# Reshaping a minibinder against ComFB

The starting design is a helical, 91-residue minibinder directed at the competence protein ComFB.

Target sequence: MRLSEEIHNFTEFLLGEQIHALEIHKRCDLDTLQDLCCLVLNRLPPRYIRHDVDVLSAISDAEREQLVEKTKVAIEESLKFLEQDRRQAPRD

Starting design: HHNLSKPDALAALREVMREAYRQARRGEASPEAFDALAERIFRVVVDAPELNERLLVRLLLYMAHIFGSEFLDHAERQAARYRRRFRRARQ

Structure prediction before any mutation:
Amino acid sequence: MRLSEEIHNFTEFLLGEQIHALEIHKRCDLDTLQDLCCLVLNRLPPRYIRHDVDVLSAISDAEREQLVEKTKVAIEESLKFLEQDRRQAPRD
Amino acid sequence: HHNLSKPDALAALREVMREAYRQARRGEASPEAFDALAERIFRVVVDAPELNERLLVRLLLYMAHIFGSEFLDHAERQAARYRRRFRRARQ
Repeated sequence: MRLSEEIHNFTEFLLGEQIHALEIHKRCDLDTLQDLCCLVLNRLPPRYIRHDVDVLSAISDAEREQLVEKTKVAIEESLKFLEQDRRQAPRD
Repeated sequence: HHNLSKPDALAALREVMREAYRQARRGEASPEAFDALAERIFRVVVDAPELNERLLVRLLLYMAHIFGSEFLDHAERQAARYRRRFRRARQ
């Protein structure tokens, strides 16, 4: 059973938007992309909402831009971490 | 007489977005399904004087998040078309 069809994490939306805009999905295999998403989401505060419409109606452009910038920074930091982790992986 | 209050418009928009989630879960996401939902969003927003093109565009782009990122290009094209329609309708 899904936790809830009516509960959404706005931070996941912002992450997905930035992955597409920065074309991260074209630079990473699926396993790496999933690891990246976990790292990013664990670095950012979640924003659980029931009604995405209400958030989209109320959020200012300035607040949205601030959240996007924080998401971009978290992506950059997580990519650096994964690059270091890969250097430790067995070669083949 | 045709004007929606902001609370009534937001309630209607919530129902459209709930339908988008239902269609995505059922594997029914398609450009045709997107366009039908987009038209519903447009009609609600254009009839609600307190709402504007910013929310219209935001909802259309957000619907690509619901349907899947492969819909982002389609959503951008439809957002541009509906933005032009909205501006004409509010003139």

The binder sits mainly on its helices 1 and 3. From helix 1, L13 and M17 rest on target V53, Y21 meets target H8 and D52, and R14, R18 and R25 pair with target D54, E6 and E5. From helix 3, L55, L59, Y62 and H65 cover a hydrophobic patch around target F13, V53 and L56, while R58 reaches target D61. L72, on helix 4, touches target H20.

All structures and binding effects here are computed estimates that experiments would have to confirm.

## 1. Positions 10, 18 and 62

This design swaps L to Y at position 10, R to K at 18 and Y to W at 62. L10 grazes target V53, D54 and S57, and R18 pairs with target E6. Y62 lies against target F13, D52 and L56, hydrogen-bonding to D52.

The swaps are expected to weaken binding. Y10 gains a hydrogen bond to target S57 and W62 also reaches target H8, F10 and I49, but K18 loses the salt bridge. That loss, or tryptophan's bulk, may outweigh the added contact.

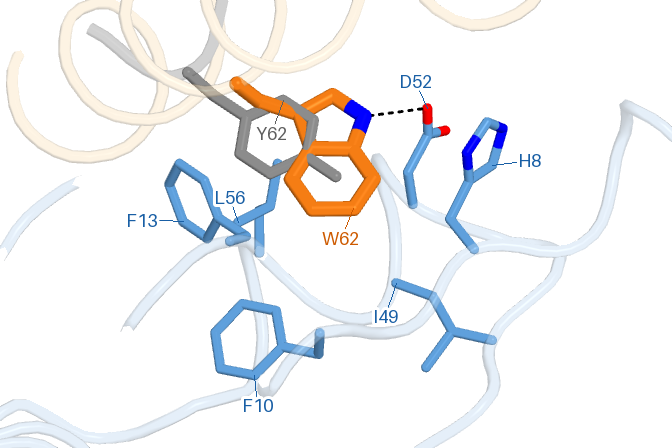
Y to W at position 62 among target H8, F10, F13, I49, D52 and L56, with the old side chain gray, the new one orange and target residues blue. These views use one predicted model apiece and draw its polar contacts as dashes; only those that persist from model to model count as bonds in the text.

## 2. Position 58

The swap is R to D at position 58. R58 hydrogen-bonds to the backbone of target L56 and I59 and pairs with target D61.

The binder bearing D58 is predicted to stick about as well as the running best, so the starting design stays. D58 touches target L56 and pairs with R64, but sits near the target's negative E17. Gains and losses plausibly cancel.

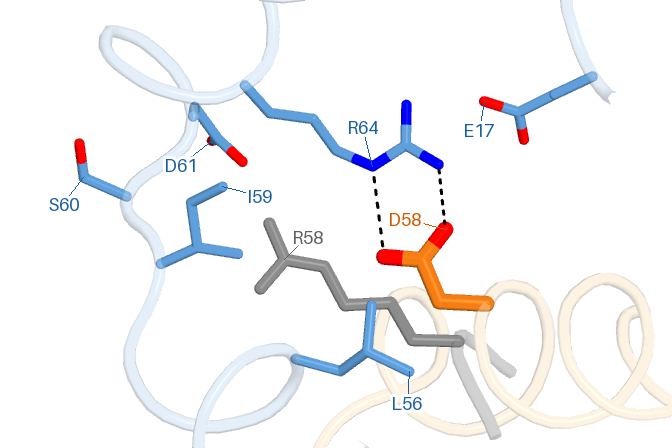
R to D at position 58, with target E17, L56, I59, S60, D61 and R64.

## 3. Position 65

H to N at position 65 replaces a ring that rests on target F13.

Introduced into the running best, it produces a computed loss in binding. N65 still touches F13, though a small amide may cover an aromatic surface less well.

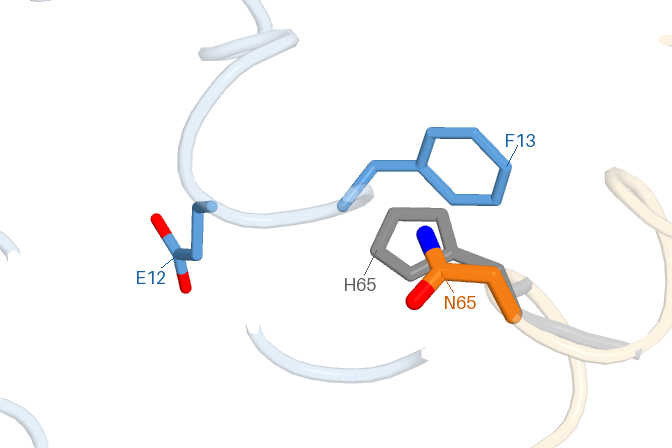
H to N at position 65, beside target E12 and F13.

## 4. Positions 13, 18 and 25

Helix 1 takes L to E at position 13, R to L at 18 and R to K at 25. The old residues contact target V53, E6 and E5, respectively.

Against the running best, the computed outcome is strongly negative. Both salt bridges disappear, and E13 puts a charge against the target's nonpolar V53. Either change could be costly.

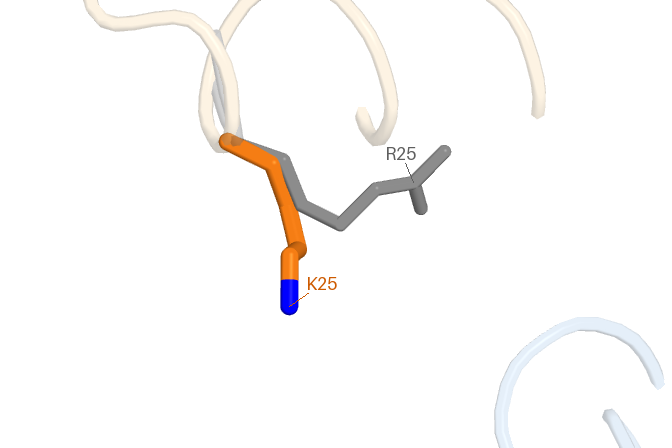
R to K at position 25, with the old binder laid onto the new pose and no target residue near enough to draw.

## 5. Position 65

H to F at position 65 trades the polar ring on target F13 for a nonpolar one.

The swap weakens predicted binding. F65 touches target E12 as well as F13, so the contacts do not explain the loss. Since asparagine also falls short, the site may favor a ring and polarity together.

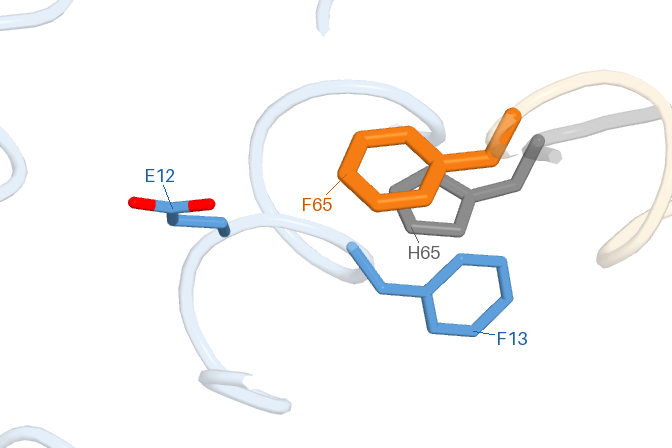
H to F at position 65, beside target E12 and F13.

## 6. Positions 21, 62 and 69

The swaps are Y to I at position 21, Y to D at 62 and S to Q at 69. Both tyrosines hydrogen-bond to target D52, while S69, on helix 4, brushes target H20.

Afterward, the modelled affinity is much lower. I21 makes no lasting contact, Q69 stays peripheral, and D62 puts its negative charge beside target D52. Replacing hydrogen bonds with repulsion is a likely cause.

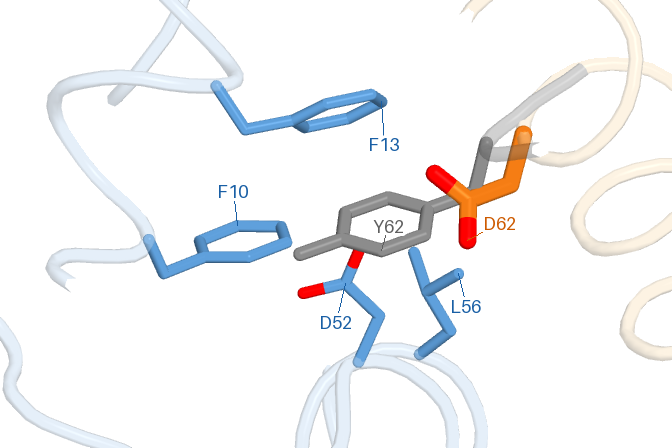
Y to D at position 62, with target F10, F13, D52 and L56.

## 7. Positions 18, 54 and 58

This design swaps R to V at positions 18, 54 and 58. R18 and R58 pair with target E6 and D61, and R54 skims target S57, I59 and D61.

The swaps are expected to weaken binding greatly. No reliable bound arrangement emerges, so new contacts cannot be read. Valine cannot form salt bridges and suits helices poorly, and both may matter.

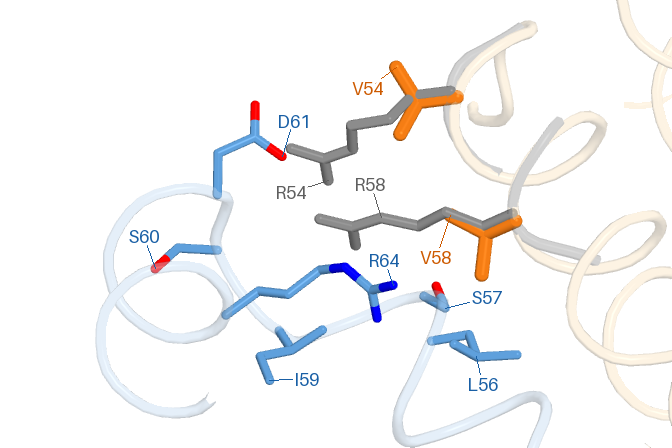
R to V at positions 54 and 58, laid onto the earlier pose, with target L56, S57, I59, S60, D61 and R64.

## 8. Positions 58, 61 and 63

Helix 3 takes R to D at position 58, L to H at 61 and M to V at 63. R58 holds target D61 and nearby backbone, whereas L61 and M63 have no consistent target contact.

This binder is predicted to stick better and becomes the running best, carrying all three swaps forward. D58 pairs with target R64, and H61 lies against target F13 and hydrogen-bonds to E17. V63 stays out of contact, while binder R54 takes over contacts with target I59 and D61. Because D58 alone changes little, H61 is a plausible contributor, but its effect is not isolated.

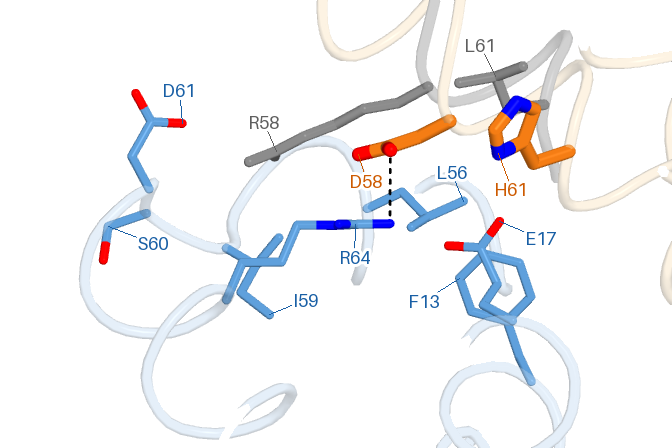
R to D at position 58 and L to H at 61, with target F13, E17, L56, I59, S60, D61 and R64.

## 9. Position 21

The swap is Y to N at position 21. In the running best, Y21 rests on target H8 and hydrogen-bonds to both H8 and D52.

Introducing asparagine produces a predicted loss in binding. N21 only grazes H8 and is probably too short to span the two partners.

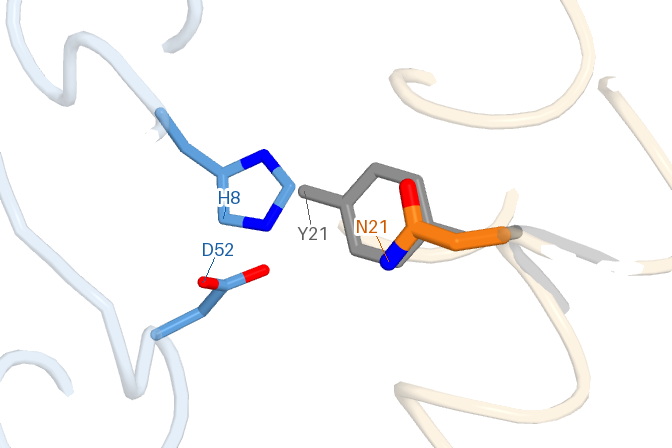
Y to N at position 21, with target H8 and D52.

## 10. Positions 14, 25 and 62

This design swaps R to W at position 14, R to K at 25 and Y to E at 62. The arginines pair with target D54 and E5, and Y62 covers target F10, F13, D52 and L56.

The computed outcome against the running best is strongly negative, with no dependable placement on the target. A lost salt bridge at position 14 and an acid near target D52 are possible causes.

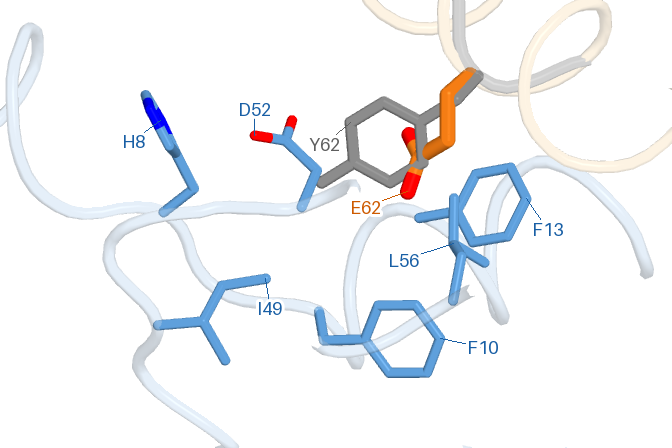
Y to E at position 62, laid onto the earlier pose, with target H8, F10, F13, I49, D52 and L56.

## 11. Positions 25, 61 and 62

The swaps are R to V at position 25, H to Y at 61 and Y to R at 62. R25 pairs with target E5, H61 meets target F13 and E17, and Y62 covers the hydrophobic patch.

Together they sharply weaken predicted binding. R62 forms a salt bridge with target D52 but leaves F10 and L56, while V25 and Y61 make only glancing contact. The new charge pair apparently cannot repay these losses.

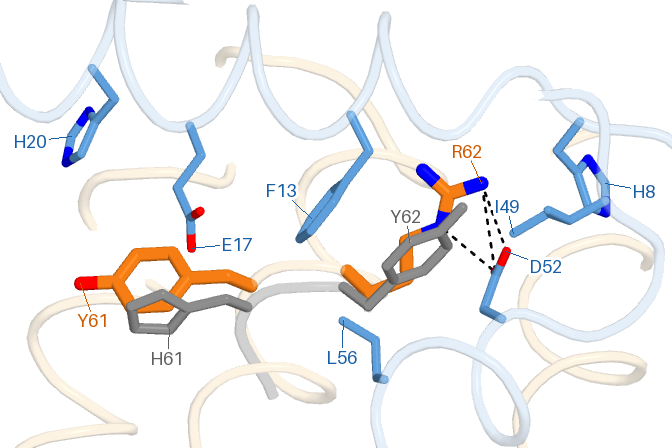
Y to R at position 62 and H to Y at 61, with target H8, F13, E17, H20, I49, D52 and L56.

## 12. Position 62

Y to I at position 62 replaces only the ring lying against target F10, F13, D52 and L56.

After this swap, the predicted affinity is lower. I62 misses F10, and binder L59 and H61 slip off target L56 and F13, though H65 gains contacts. Hydrophobicity alone seems insufficient without tyrosine's reach and flat shape.

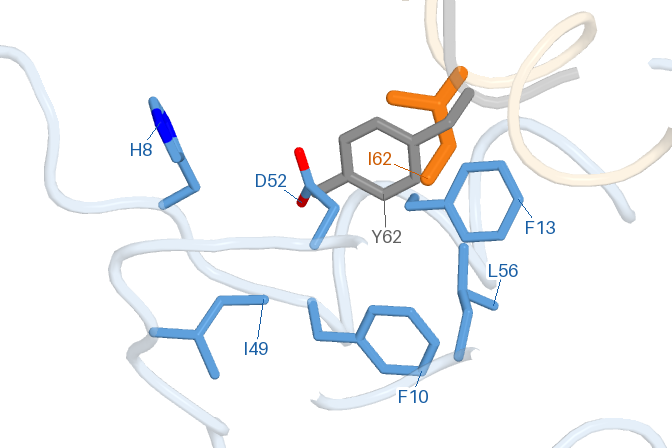
Y to I at position 62, with target H8, F10, F13, I49, D52 and L56.

## 13. Positions 14, 59 and 62

This design swaps R to Y at position 14, L to R at 59 and Y to V at 62. R14 contacts target H51 and D54, L59 covers target V53 and L56, and Y62 fills the adjoining surface.

Binding is expected to weaken greatly, and the bound arrangement is too uncertain to interpret. Adding charge to the hydrophobic center while shrinking its aromatic residue could explain this, as could losing the salt bridge.

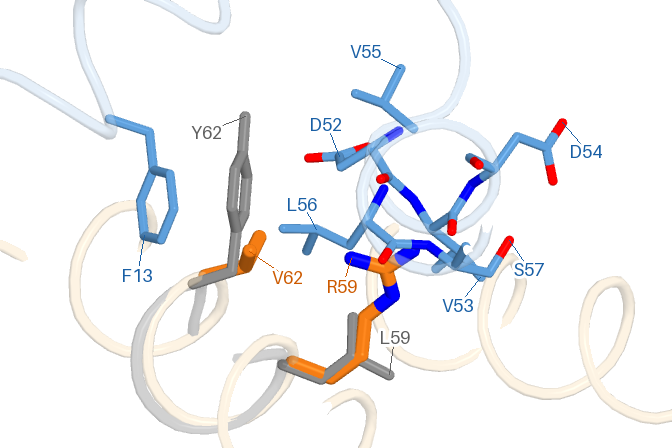
Y to V at position 62 and L to R at 59, laid onto the earlier pose, with target F13 and D52 through S57.

## 14. Position 65

The swap is H to R at position 65, where histidine now touches target E12 and F13.

The binder bearing R65 is predicted to stick far worse than the running best. R65 keeps F13 but forms no salt bridge with E12, and binder L59 and H61 lose target V53 and F13. The long side chain may unsettle neighboring packing.

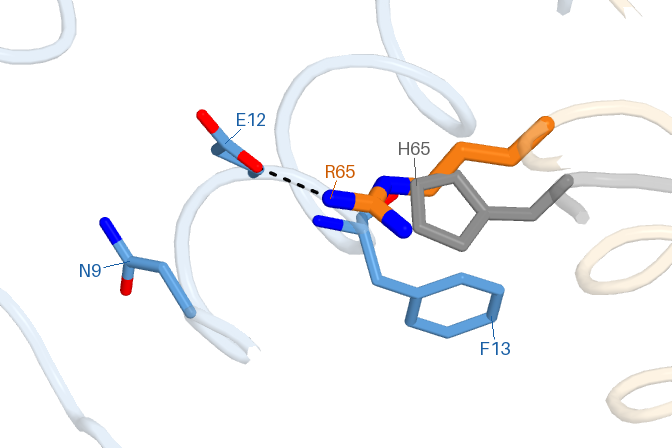
H to R at position 65, with target N9, E12 and F13.

## 15. Position 21

Y to K at position 21 puts a positive charge where tyrosine hydrogen-bonds to target H8 and D52.

Introduced into the running best, it produces a modelled loss in binding. K21 keeps the H8 contacts and forms a salt bridge with D52, so its own contacts do not explain the result. The cost may lie elsewhere, as binder L59 and Y62 lose target L56 and F10.

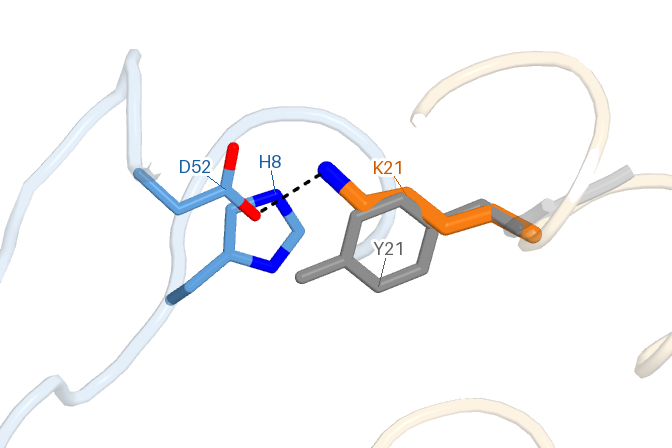
Y to K at position 21, with target H8 and D52.

## 16. Position 21

Y to R at position 21 offers a different positive group to tyrosine's partners, target H8 and D52.

The computed outcome is positive for binding, and this design becomes the running best. R21 makes the same kinds of contact as lysine, so charge alone cannot explain the gain. Its flat guanidinium group may bridge both partners with better geometry. Binder L59 and Y62 keep their packing, and L10 and M17 gain contact with target V53 and D52.

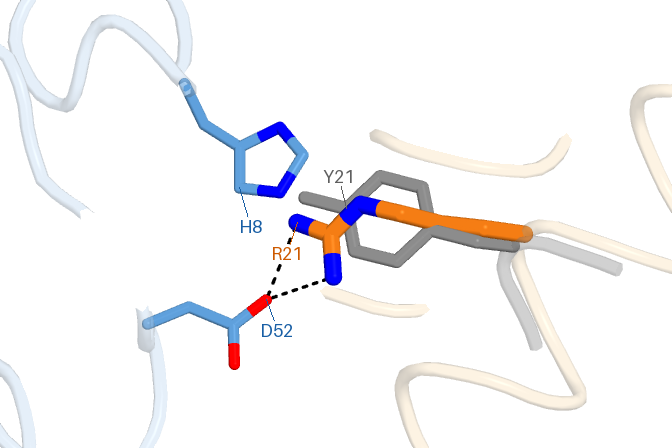
Y to R at position 21, with target H8 and D52.

## The resulting design

Design 16 is the best overall, with far better predicted binding than the start. It carries Y to R at position 21, R to D at 58, L to H at 61 and M to V at 63.

Final design: HHNLSKPDALAALREVMREARRQARRGEASPEAFDALAERIFRVVVDAPELNERLLVDLLHYVAHIFGSEFLDHAERQAARYRRRFRRARQ

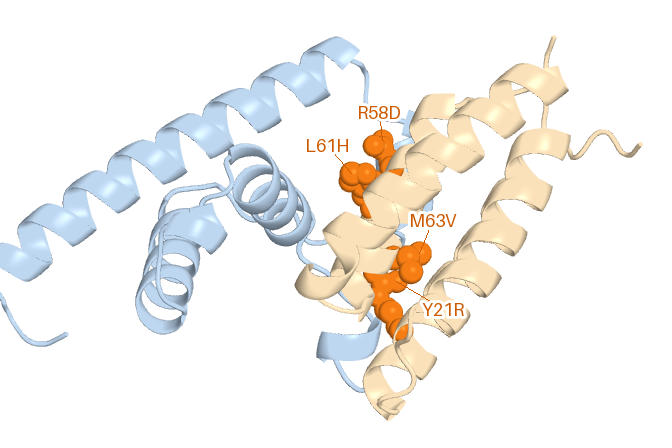
The final complex, with the target pale blue, the binder pale orange and side chains that differ from the start as orange spheres.

## What ComFB wants from a binder

The predictions favor a hydrophobic center, with binder L13, L55 and L59 over target V53 and L56, and tyrosine at 62 reaching target F10 and F13. Beside it, they favor histidine at 65 over asparagine, phenylalanine or arginine.

Around that center, they favor matched polar partners: arginines at 14, 21, 25 and 54 facing target D54, D52, E5 and D61, with binder D58 and H61 meeting target R64 and E17. Of these, only arginine at 21 shows a predicted gain as a lone swap.

They disfavor asparagine or lysine at 21 and isoleucine at 62. Combined swaps also argue, less directly, against stripping away the helix 1 salt bridges or placing charges at positions 13, 59 and 62.